Interviewer: What chemical problem does this site pose?

Designer: The target, a DJ-1/PfpI family protein from Vibrio, mixes acidic, basic and oily side chains across helices and loops. An antibody Fv must cover the oily ones without stranding the charges. All structures and binding outcomes here are computer estimates, not measurements.

Interviewer: The target sequence is: MKETNKKNLRVVALAPTGRYFASIISSLEILETAAEFAEFQGFMTHVVTPNNRPLIGRGGISVQPTAQWQSFDFTNILIIGSIGDPLESLDNIAPALFDWIRELHLKGSKIVAIDTGIFVVAKAGLLQQNKAVMHSYFAHLFGELFPEIMLMTEQKALIDGNVYLSSGPYSHSSV

The starting Fv is: VH: QVQLQQSGTELKKPGASVKISCKATGYTFAYYQIEWIKQRPGHGLEWIGEIIPFTGQTNYNENFKGKATFTANTSSNTVYMQLSSLTSEDSAVYYCARRDPGGPADYWGQGTLVTVSA VL: DIVMTQSQKFMSTSVGDRVSVTCKASQNIYTFLAWYQEKPGQSPKTLIYSASKRASGVPDRFTGSASGTDFTLTITNVQSEDLAEYFCQQYLRFPSTFGGGTKLEIK

Predicted complex (target, then binder):
Amino acid sequence: MKETNKKNLRVVALAPTGRYFASIISSLEILETAAEFAEFQGFMTHVVTPNNRPLIGRGGISVQPTAQWQSFDFTNILIIGSIGDPLESLDNIAPALFDWIRELHLKGSKIVAIDTGIFVVAKAGLLQQNKAVMHSYFAHLFGELFPEIMLMTEQKALIDGNVYLSSGPYSHSSV
Amino acid sequence: QVQLQQSGTELKKPGASVKISCKATGYTFAYYQIEWIKQRPGHGLEWIGEIIPFTGQTNYNENFKGKATFTANTSSNTVYMQLSSLTSEDSAVYYCARRDPGGPADYWGQGTLVTVSA
Amino acid sequence: DIVMTQSQKFMSTSVGDRVSVTCKASQNIYTFLAWYQEKPGQSPKTLIYSASKRASGVPDRFTGSASGTDFTLTITNVQSEDLAEYFCQQYLRFPSTFGGGTKLEIK
């Protein structure tokens, strides 16, 4: 992957429901640390939400989005964070947001989906090899919603072209 | 704009087969599934199954296994449904429709009438 | 399979009225429900997805609501062009299933 060696690496992190920001923050910290060790010259990160309002956490803690998601017609990396319980959230994500994700993928952006954010990537149709990973708590639901997609039950990560999946330990859904 | 154009009306005899086409235009074919739906008067709408055009992977309603077979030609952005061993119960309007994985139909073809009579 | 039941097969109403079409799921489907309108001589058109969200271009006189496994499509200020058959569909669990339909007649 030669794209990550360019002078400026743009990373956009999406909280698809406007919640569940822990995995996003952790992933940004890991990427920043990797860039420091790997000769990257620039690293521009943005956090975006569907309604462009603050990401609301527990205890009244909030994270301000750093840009509107509509302002990005391209990014080097798009991180798609957890949506919590897909039964409660997946079908409520606006169609325009899925169209935006598809456009970024079509333009060659790298798409990183974490935890239940993998449901978003599946629904967007980005898994062209029809394979995915999902932790056991939501594996049955994933199989019912996406019967065409084979779950690689012994894996926690998977690559499908420009798409990178991690079922990861950061999900509250692991309970 | 998104359009699904289906092939025309078919008149068939019992025991024959028929192949219905559905040509997709106006969107990126790779990101969406095509599903097929049967409509008979008095029986409402029945989901037959779906195909992912780029891989050819299919998912059939158990009630239509052995009856319906889906294929795709990705160079022409066209999907096909073949119905085998036709009976009068197969007389219906058949729709193709586009959908997201895990979502409902968002665009429908115009329908194809199949009539099976002796 | 999840059975979707539309107990009223026919309904009659007048222009300007309020009418509600009902649909019951045999098990919890959360918000994974769509409503379709099929006008005479036309293919089905998606009206509502996610139980309550209007599809693009659908007038706001069409609203969807849910209570448990009971789903309702409400049409206010009924217009003559609303003469159609209305179907619900669950799309949570394979195979996807439809209600039997409700034909709305305008007097």

Numbering runs sequentially along each chain. Antibody residues carry HC or LC, for heavy or light chain; unlabelled residues are the target's. The start is our reference until something beats it. What about E to F at HC position 50, with Y to F at LC position 30 and S to A at LC position 50?

Designer: This variant is predicted to bind better and becomes the reference. HC E50, in CDR-H2, sits near the like-charged E148, whereas phenylalanine just brushes P147 and E148. LC F30 still rests on L87, and LC A50 stays against D91 without serine's hydrogen bonds to D91 and N92. Relieved repulsion may explain the gain, but no substitution is isolated.

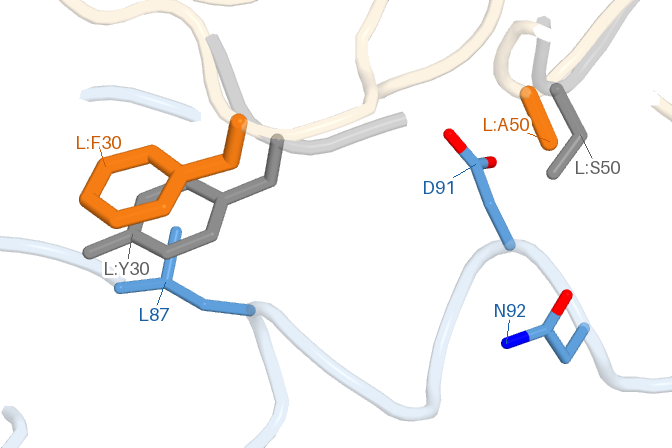
LC S to A at position 50 and Y to F at position 30 near L87, D91 and N92, with old side chains gray, new ones orange and target residues blue. Throughout, dashed lines are the polar contacts of just the one model drawn; a bond that most other predictions lack is treated as absent in the text.

Interviewer: Next, all in HC: Y to P at position 32, F to G at position 54 and D to Q at position 100?

Designer: It is far less likely to bind, by the model, with no reliable placement. In the reference, HC Y32 hydrogen-bonds to D99 and R102, HC F54 lies against Q128, and HC D100 in CDR-H3 forms salt bridges with R102 and K123. Neutral glutamine cannot replace those bridges, and proline may distort CDR-H1.

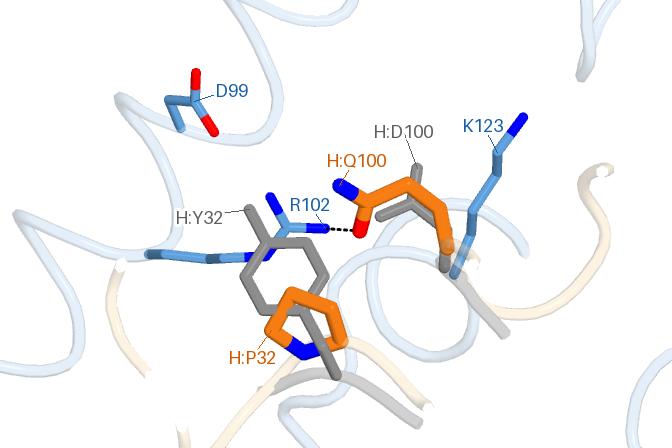
HC D to Q at position 100 and Y to P at position 32, with D99, R102 and K123.

Interviewer: How about Q to H at HC position 57, G to E at HC position 103 and F to D at LC position 94?

Designer: Predicted binding is much worse, and the pose is uncertain. HC Q57 hydrogen-bonds to N130 and the E148 backbone, HC G103 grazes K123, and LC F94 covers P147. Aspartate would trade that nonpolar cover for a charge, while glutamate may crowd CDR-H3.

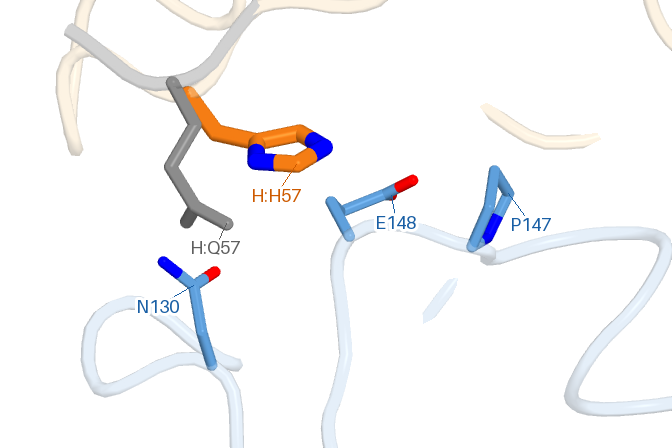
HC Q to H at position 57, overlaid on the earlier pose, with N130, P147 and E148.

Interviewer: And in HC, Y to F at position 31, D to I at position 100 and G to S at position 103?

Designer: Together they are predicted to destabilize the complex severely, leaving no trustworthy structure. HC Y31 nestles against R102, H105 and L126, hydrogen-bonding to H105 and the backbone of R102 and L106. Phenylalanine lacks its hydroxyl, and isoleucine cannot pair with R102 or K123; either loss could matter.

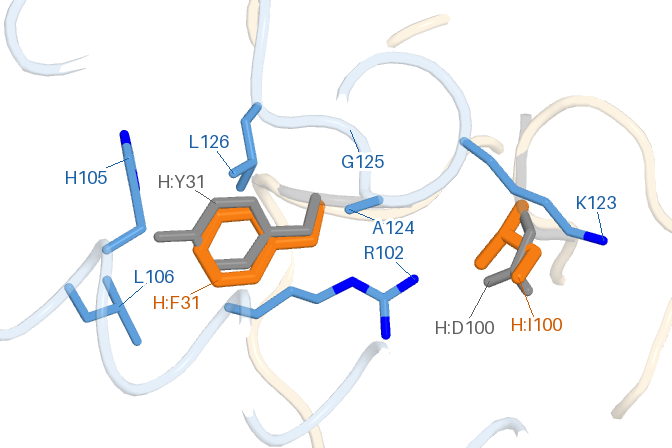
HC Y to F at position 31 and D to I at position 100, with R102, H105, L106, K123 and L126.

Interviewer: What happens with Q to D at HC position 57 and Y to R at LC position 49?

Designer: The pair is predicted to bind worse. HC D57 keeps the hydrogen bond to N130 but loses contact with E148, which may repel it. In the framework, LC R49 lies against P95 as tyrosine does and adds a hydrogen bond to the D91 backbone, without rescuing the variant.

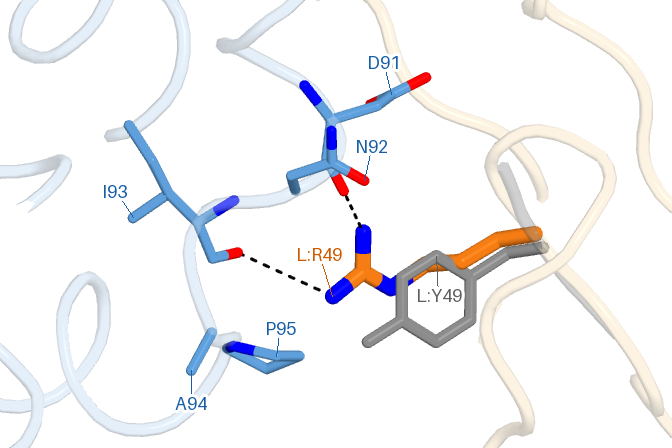
LC Y to R at position 49, with D91, N92 and P95.

Interviewer: Within LC, what about Y to K at position 49 and R to I at position 93?

Designer: Binding becomes far less likely, by the model, and no dependable pose emerges. Isoleucine cannot make the salt bridge from LC R93, in CDR-L3, to E144. Lysine also offers P95 no flat ring to rest against.

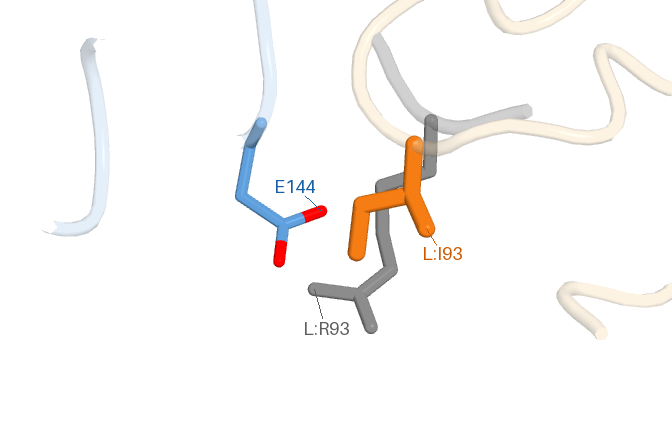
LC R to I at position 93, with E144.

Interviewer: Then Q to R at HC position 33 and A to V at LC position 50?

Designer: That is predicted to bind much worse, with the docking unresolved. HC Q33 hydrogen-bonds to E148, so arginine looks complementary, but it may be too long. Branched valine could likewise crowd D91 where alanine fits.

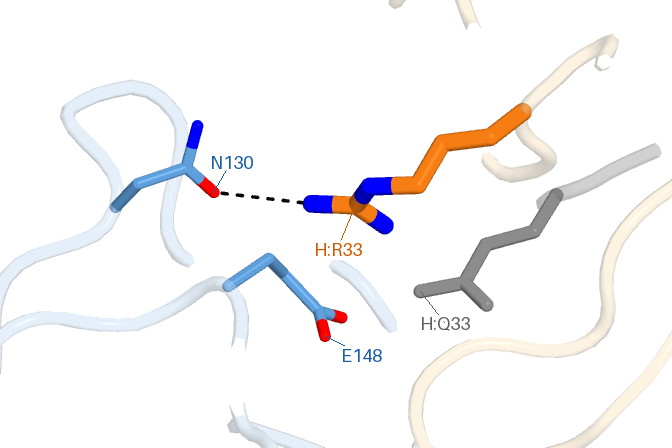
HC Q to R at position 33, with N130 and E148.

Interviewer: What about Y to G at HC position 32 and I to A at HC position 52?

Designer: These substitutions are predicted to stabilize the complex, and both enter the reference. HC Y32's bonds to D99 and R102 go, as does HC I52's contact with E148; neither replacement touches the target consistently. HC T55 gains a hydrogen bond to N130, but HC Q57 loses its hydrogen bonds, HC D100 loses the K123 bridge, and HC R98 nears the like-charged R102. The contacts don't explain the gain; perhaps smaller residues let the loops settle.

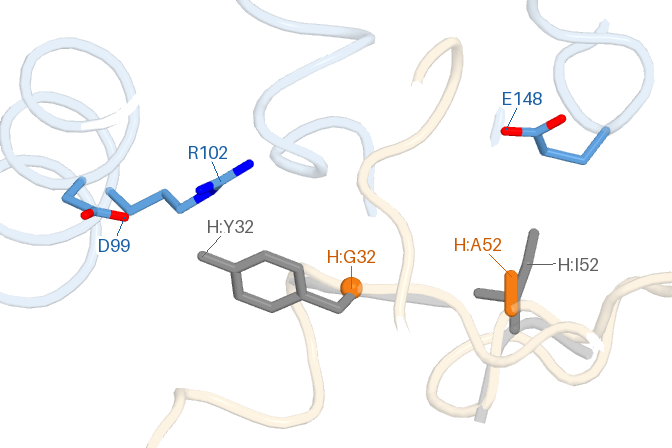
HC Y to G at position 32 and I to A at position 52, with D99, R102 and E148.

Interviewer: Now Q to R at HC position 33, with F to L at LC position 32 and L to F at LC position 92?

Designer: By the model it is much less likely to bind, and its orientation is unclear. LC F32 spans L87, D91 and L145, with LC L92 also against L87, so swapping ring and branched chain may spoil their fit. Arginine at HC position 33 is again suspect, though never tested alone.

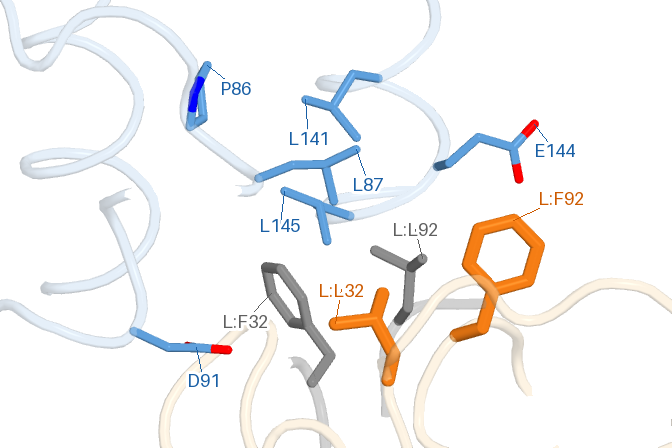
LC F to L at position 32 and L to F at position 92, with L87, D91 and L145.

Interviewer: How about F to D at HC position 50, P to R at HC position 101 and Y to H at LC position 91?

Designer: Strong destabilization is predicted, without a credible pose. HC F50 now sits against P147 and E148, so aspartate would restore an acid beside an acid. Arginine would put positive charge where HC P101 meets K123 and F146, and histidine may not reach LC Y91's hydrogen-bond partner, D91.

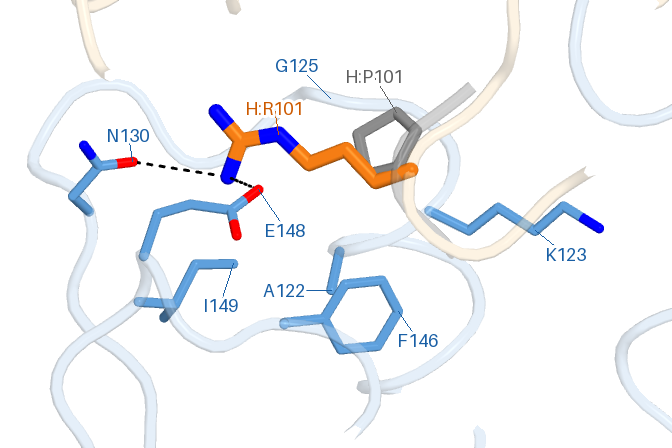
HC P to R at position 101, with K123, F146 and E148.

Interviewer: Within CDR-H3, what about HC D to E at position 100, P to E at position 101 and P to H at position 104?

Designer: The model predicts far worse binding and cannot place the antibody reliably. HC E100 keeps the charge that pairs with R102 but lengthens the reach. HC P104 has no lasting target contact, yet removing both prolines may loosen the loop.

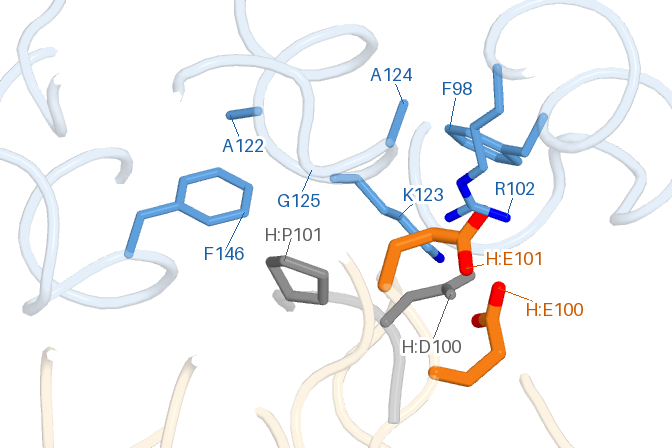
HC P to E at position 101 and D to E at position 100, overlaid on the earlier pose, with R102, K123 and F146.

Interviewer: And P to I at HC position 101 with F to Y at LC position 30?

Designer: This variant is predicted to bind far worse. LC Y30 still meets L87, and HC I101 keeps K123 and F146 while adding a backbone hydrogen bond to K123. However, HC D100 switches its salt bridge from R102 to K123, hinting that the loop shifts without proline.

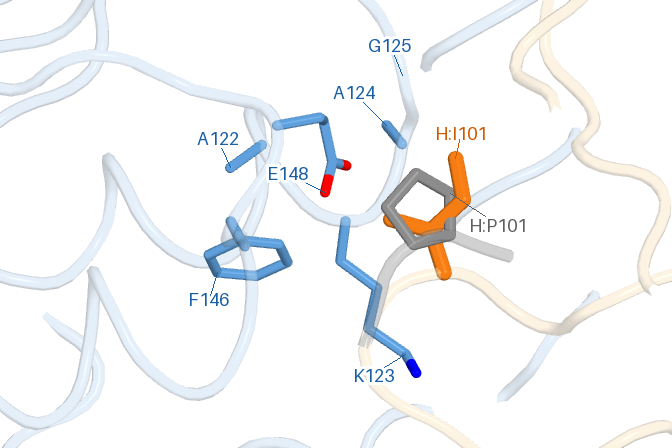
HC P to I at position 101, with K123, G125 and F146.

Interviewer: All in LC, what about F to I at position 30, T to V at position 31 and L to W at position 92?

Designer: They are predicted to destabilize the complex greatly. LC I30 retains L87, LC V31 drops threonine's glancing contacts with L87, D91 and N92, and LC W92 leaves L87 for L141 and E144. Meanwhile HC F50 loses P147 and E148, and HC T55 its bond to N130. Tryptophan's bulk may tilt the whole antibody.

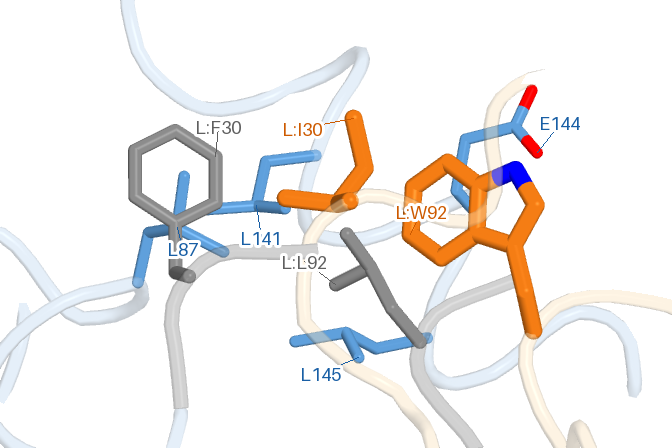
LC L to W at position 92 and F to I at position 30, with L87, L141 and E144.

Interviewer: What of N to Y at HC position 59 and P to Y at HC position 101?

Designer: That is less likely to bind, by the model. HC Y59 loses asparagine's faint contact with P147. HC Y101 keeps K123 and F146, reaches G125 and E148, and bonds backbone to backbone with K123. The contacts don't explain the decline, though proline's rigidity may be worth more than the extra surface.

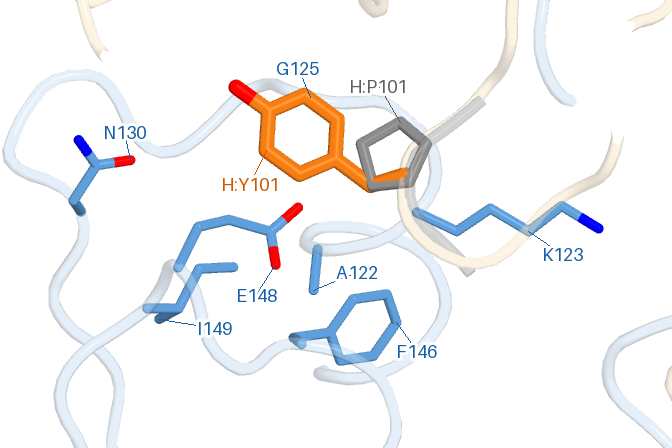
HC P to Y at position 101, with K123, G125, F146 and E148.

Interviewer: Suppose we take F to G at HC position 54 and F to G at LC position 30?

Designer: Predicted binding is essentially unchanged, so the reference stays. HC G54 gives up Q128, and LC G30 only skims L87. Neither ring seems essential, perhaps because HC T55 moves against Q128 and other LC residues still cover L87.

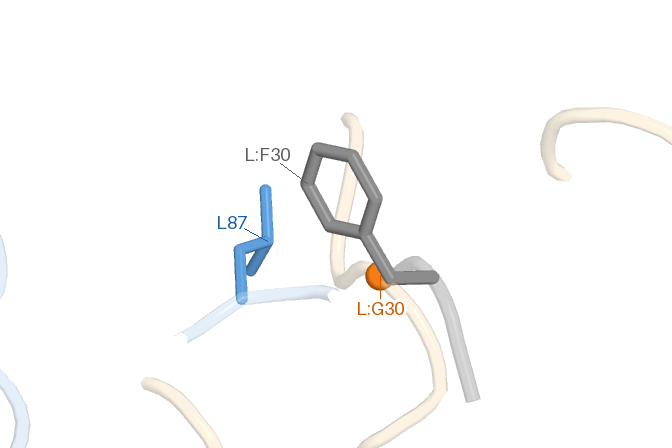
LC F to G at position 30, with L87.

Interviewer: In HC, how about Y to W at position 31, T to V at position 55 and P to Q at position 101?

Designer: It is far less likely to bind, by the model, and has no convincing pose. Tryptophan may not fit tyrosine's place beside R102, H105 and L126. Valine lacks threonine's hydroxyl for bonding to N130, and glutamine removes the proline ring facing K123 and F146.

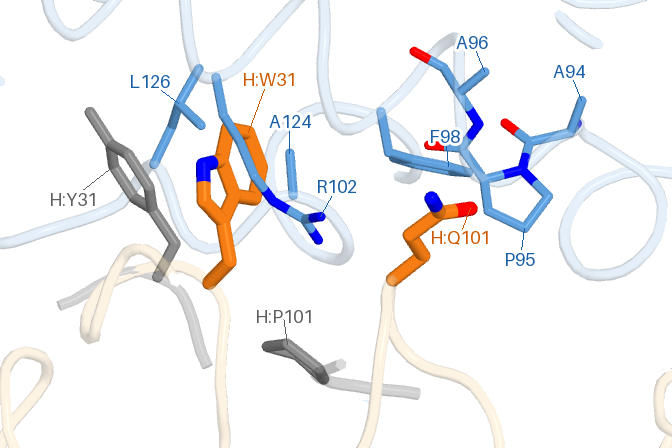
HC Y to W at position 31 and P to Q at position 101, overlaid on the earlier pose, with R102, A124 and L126.

Interviewer: And in HC, Y to L at position 31, D to K at position 100 and G to A at position 102?

Designer: Much worse binding is predicted, with the arrangement undetermined. Leucine cannot make tyrosine's hydrogen bond to H105, lysine turns the R102 salt bridge into likely repulsion, and alanine adds bulk where HC G102 grazes L145 and F146.

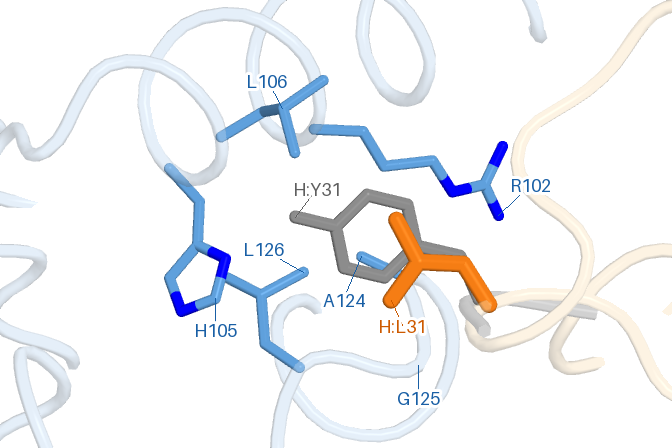
HC Y to L at position 31, overlaid on the earlier pose, with R102, H105 and L126.

Interviewer: Which design comes out best?

Designer: The one carrying HC G32, F50 and A52 with LC F30 and A50. It is predicted to bind far better than the start, with a confidently modelled interface.

Its sequence is: VH: QVQLQQSGTELKKPGASVKISCKATGYTFAYGQIEWIKQRPGHGLEWIGFIAPFTGQTNYNENFKGKATFTANTSSNTVYMQLSSLTSEDSAVYYCARRDPGGPADYWGQGTLVTVSA VL: DIVMTQSQKFMSTSVGDRVSVTCKASQNIFTFLAWYQEKPGQSPKTLIYAASKRASGVPDRFTGSASGTDFTLTITNVQSEDLAEYFCQQYLRFPSTFGGGTKLEIK

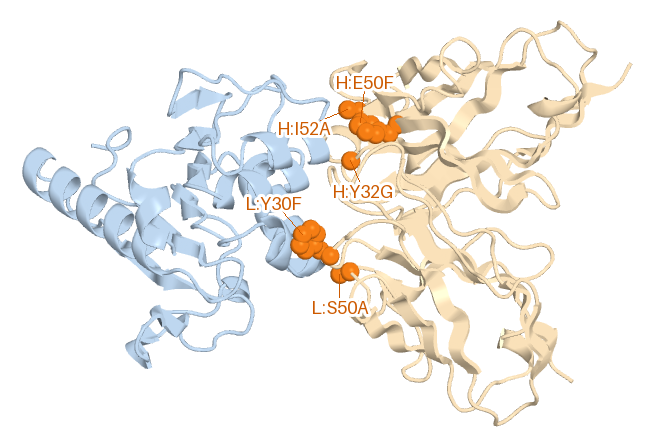
The final complex, with the target pale blue, the binder pale orange and side chains that differ from the start as orange spheres.

Interviewer: So what does this target want from a binder?

Designer: Substitutions came in groups, so single positions remain inferences. The predictions favor HC Y31's ring and hydroxyl by H105, a short acid at HC D100 facing R102, and rigid HC P101 against K123 and F146. Near P147 and E148 they favor uncharged partners: HC Q33, HC F50 and LC F94. Across L87, D91 and L145 they favor the aromatic LC F32 and Y91, flanked by LC L92 and small LC A50, with LC Y49 on P95 and basic LC R93 facing E144.

Small residues suit HC positions 32 and 52, while the rings at HC position 54 and LC position 30 appear optional. The predictions argue against acids near E148, extra bulk in snug positions, and replacing CDR-H3's prolines or glycines, even when that adds contacts.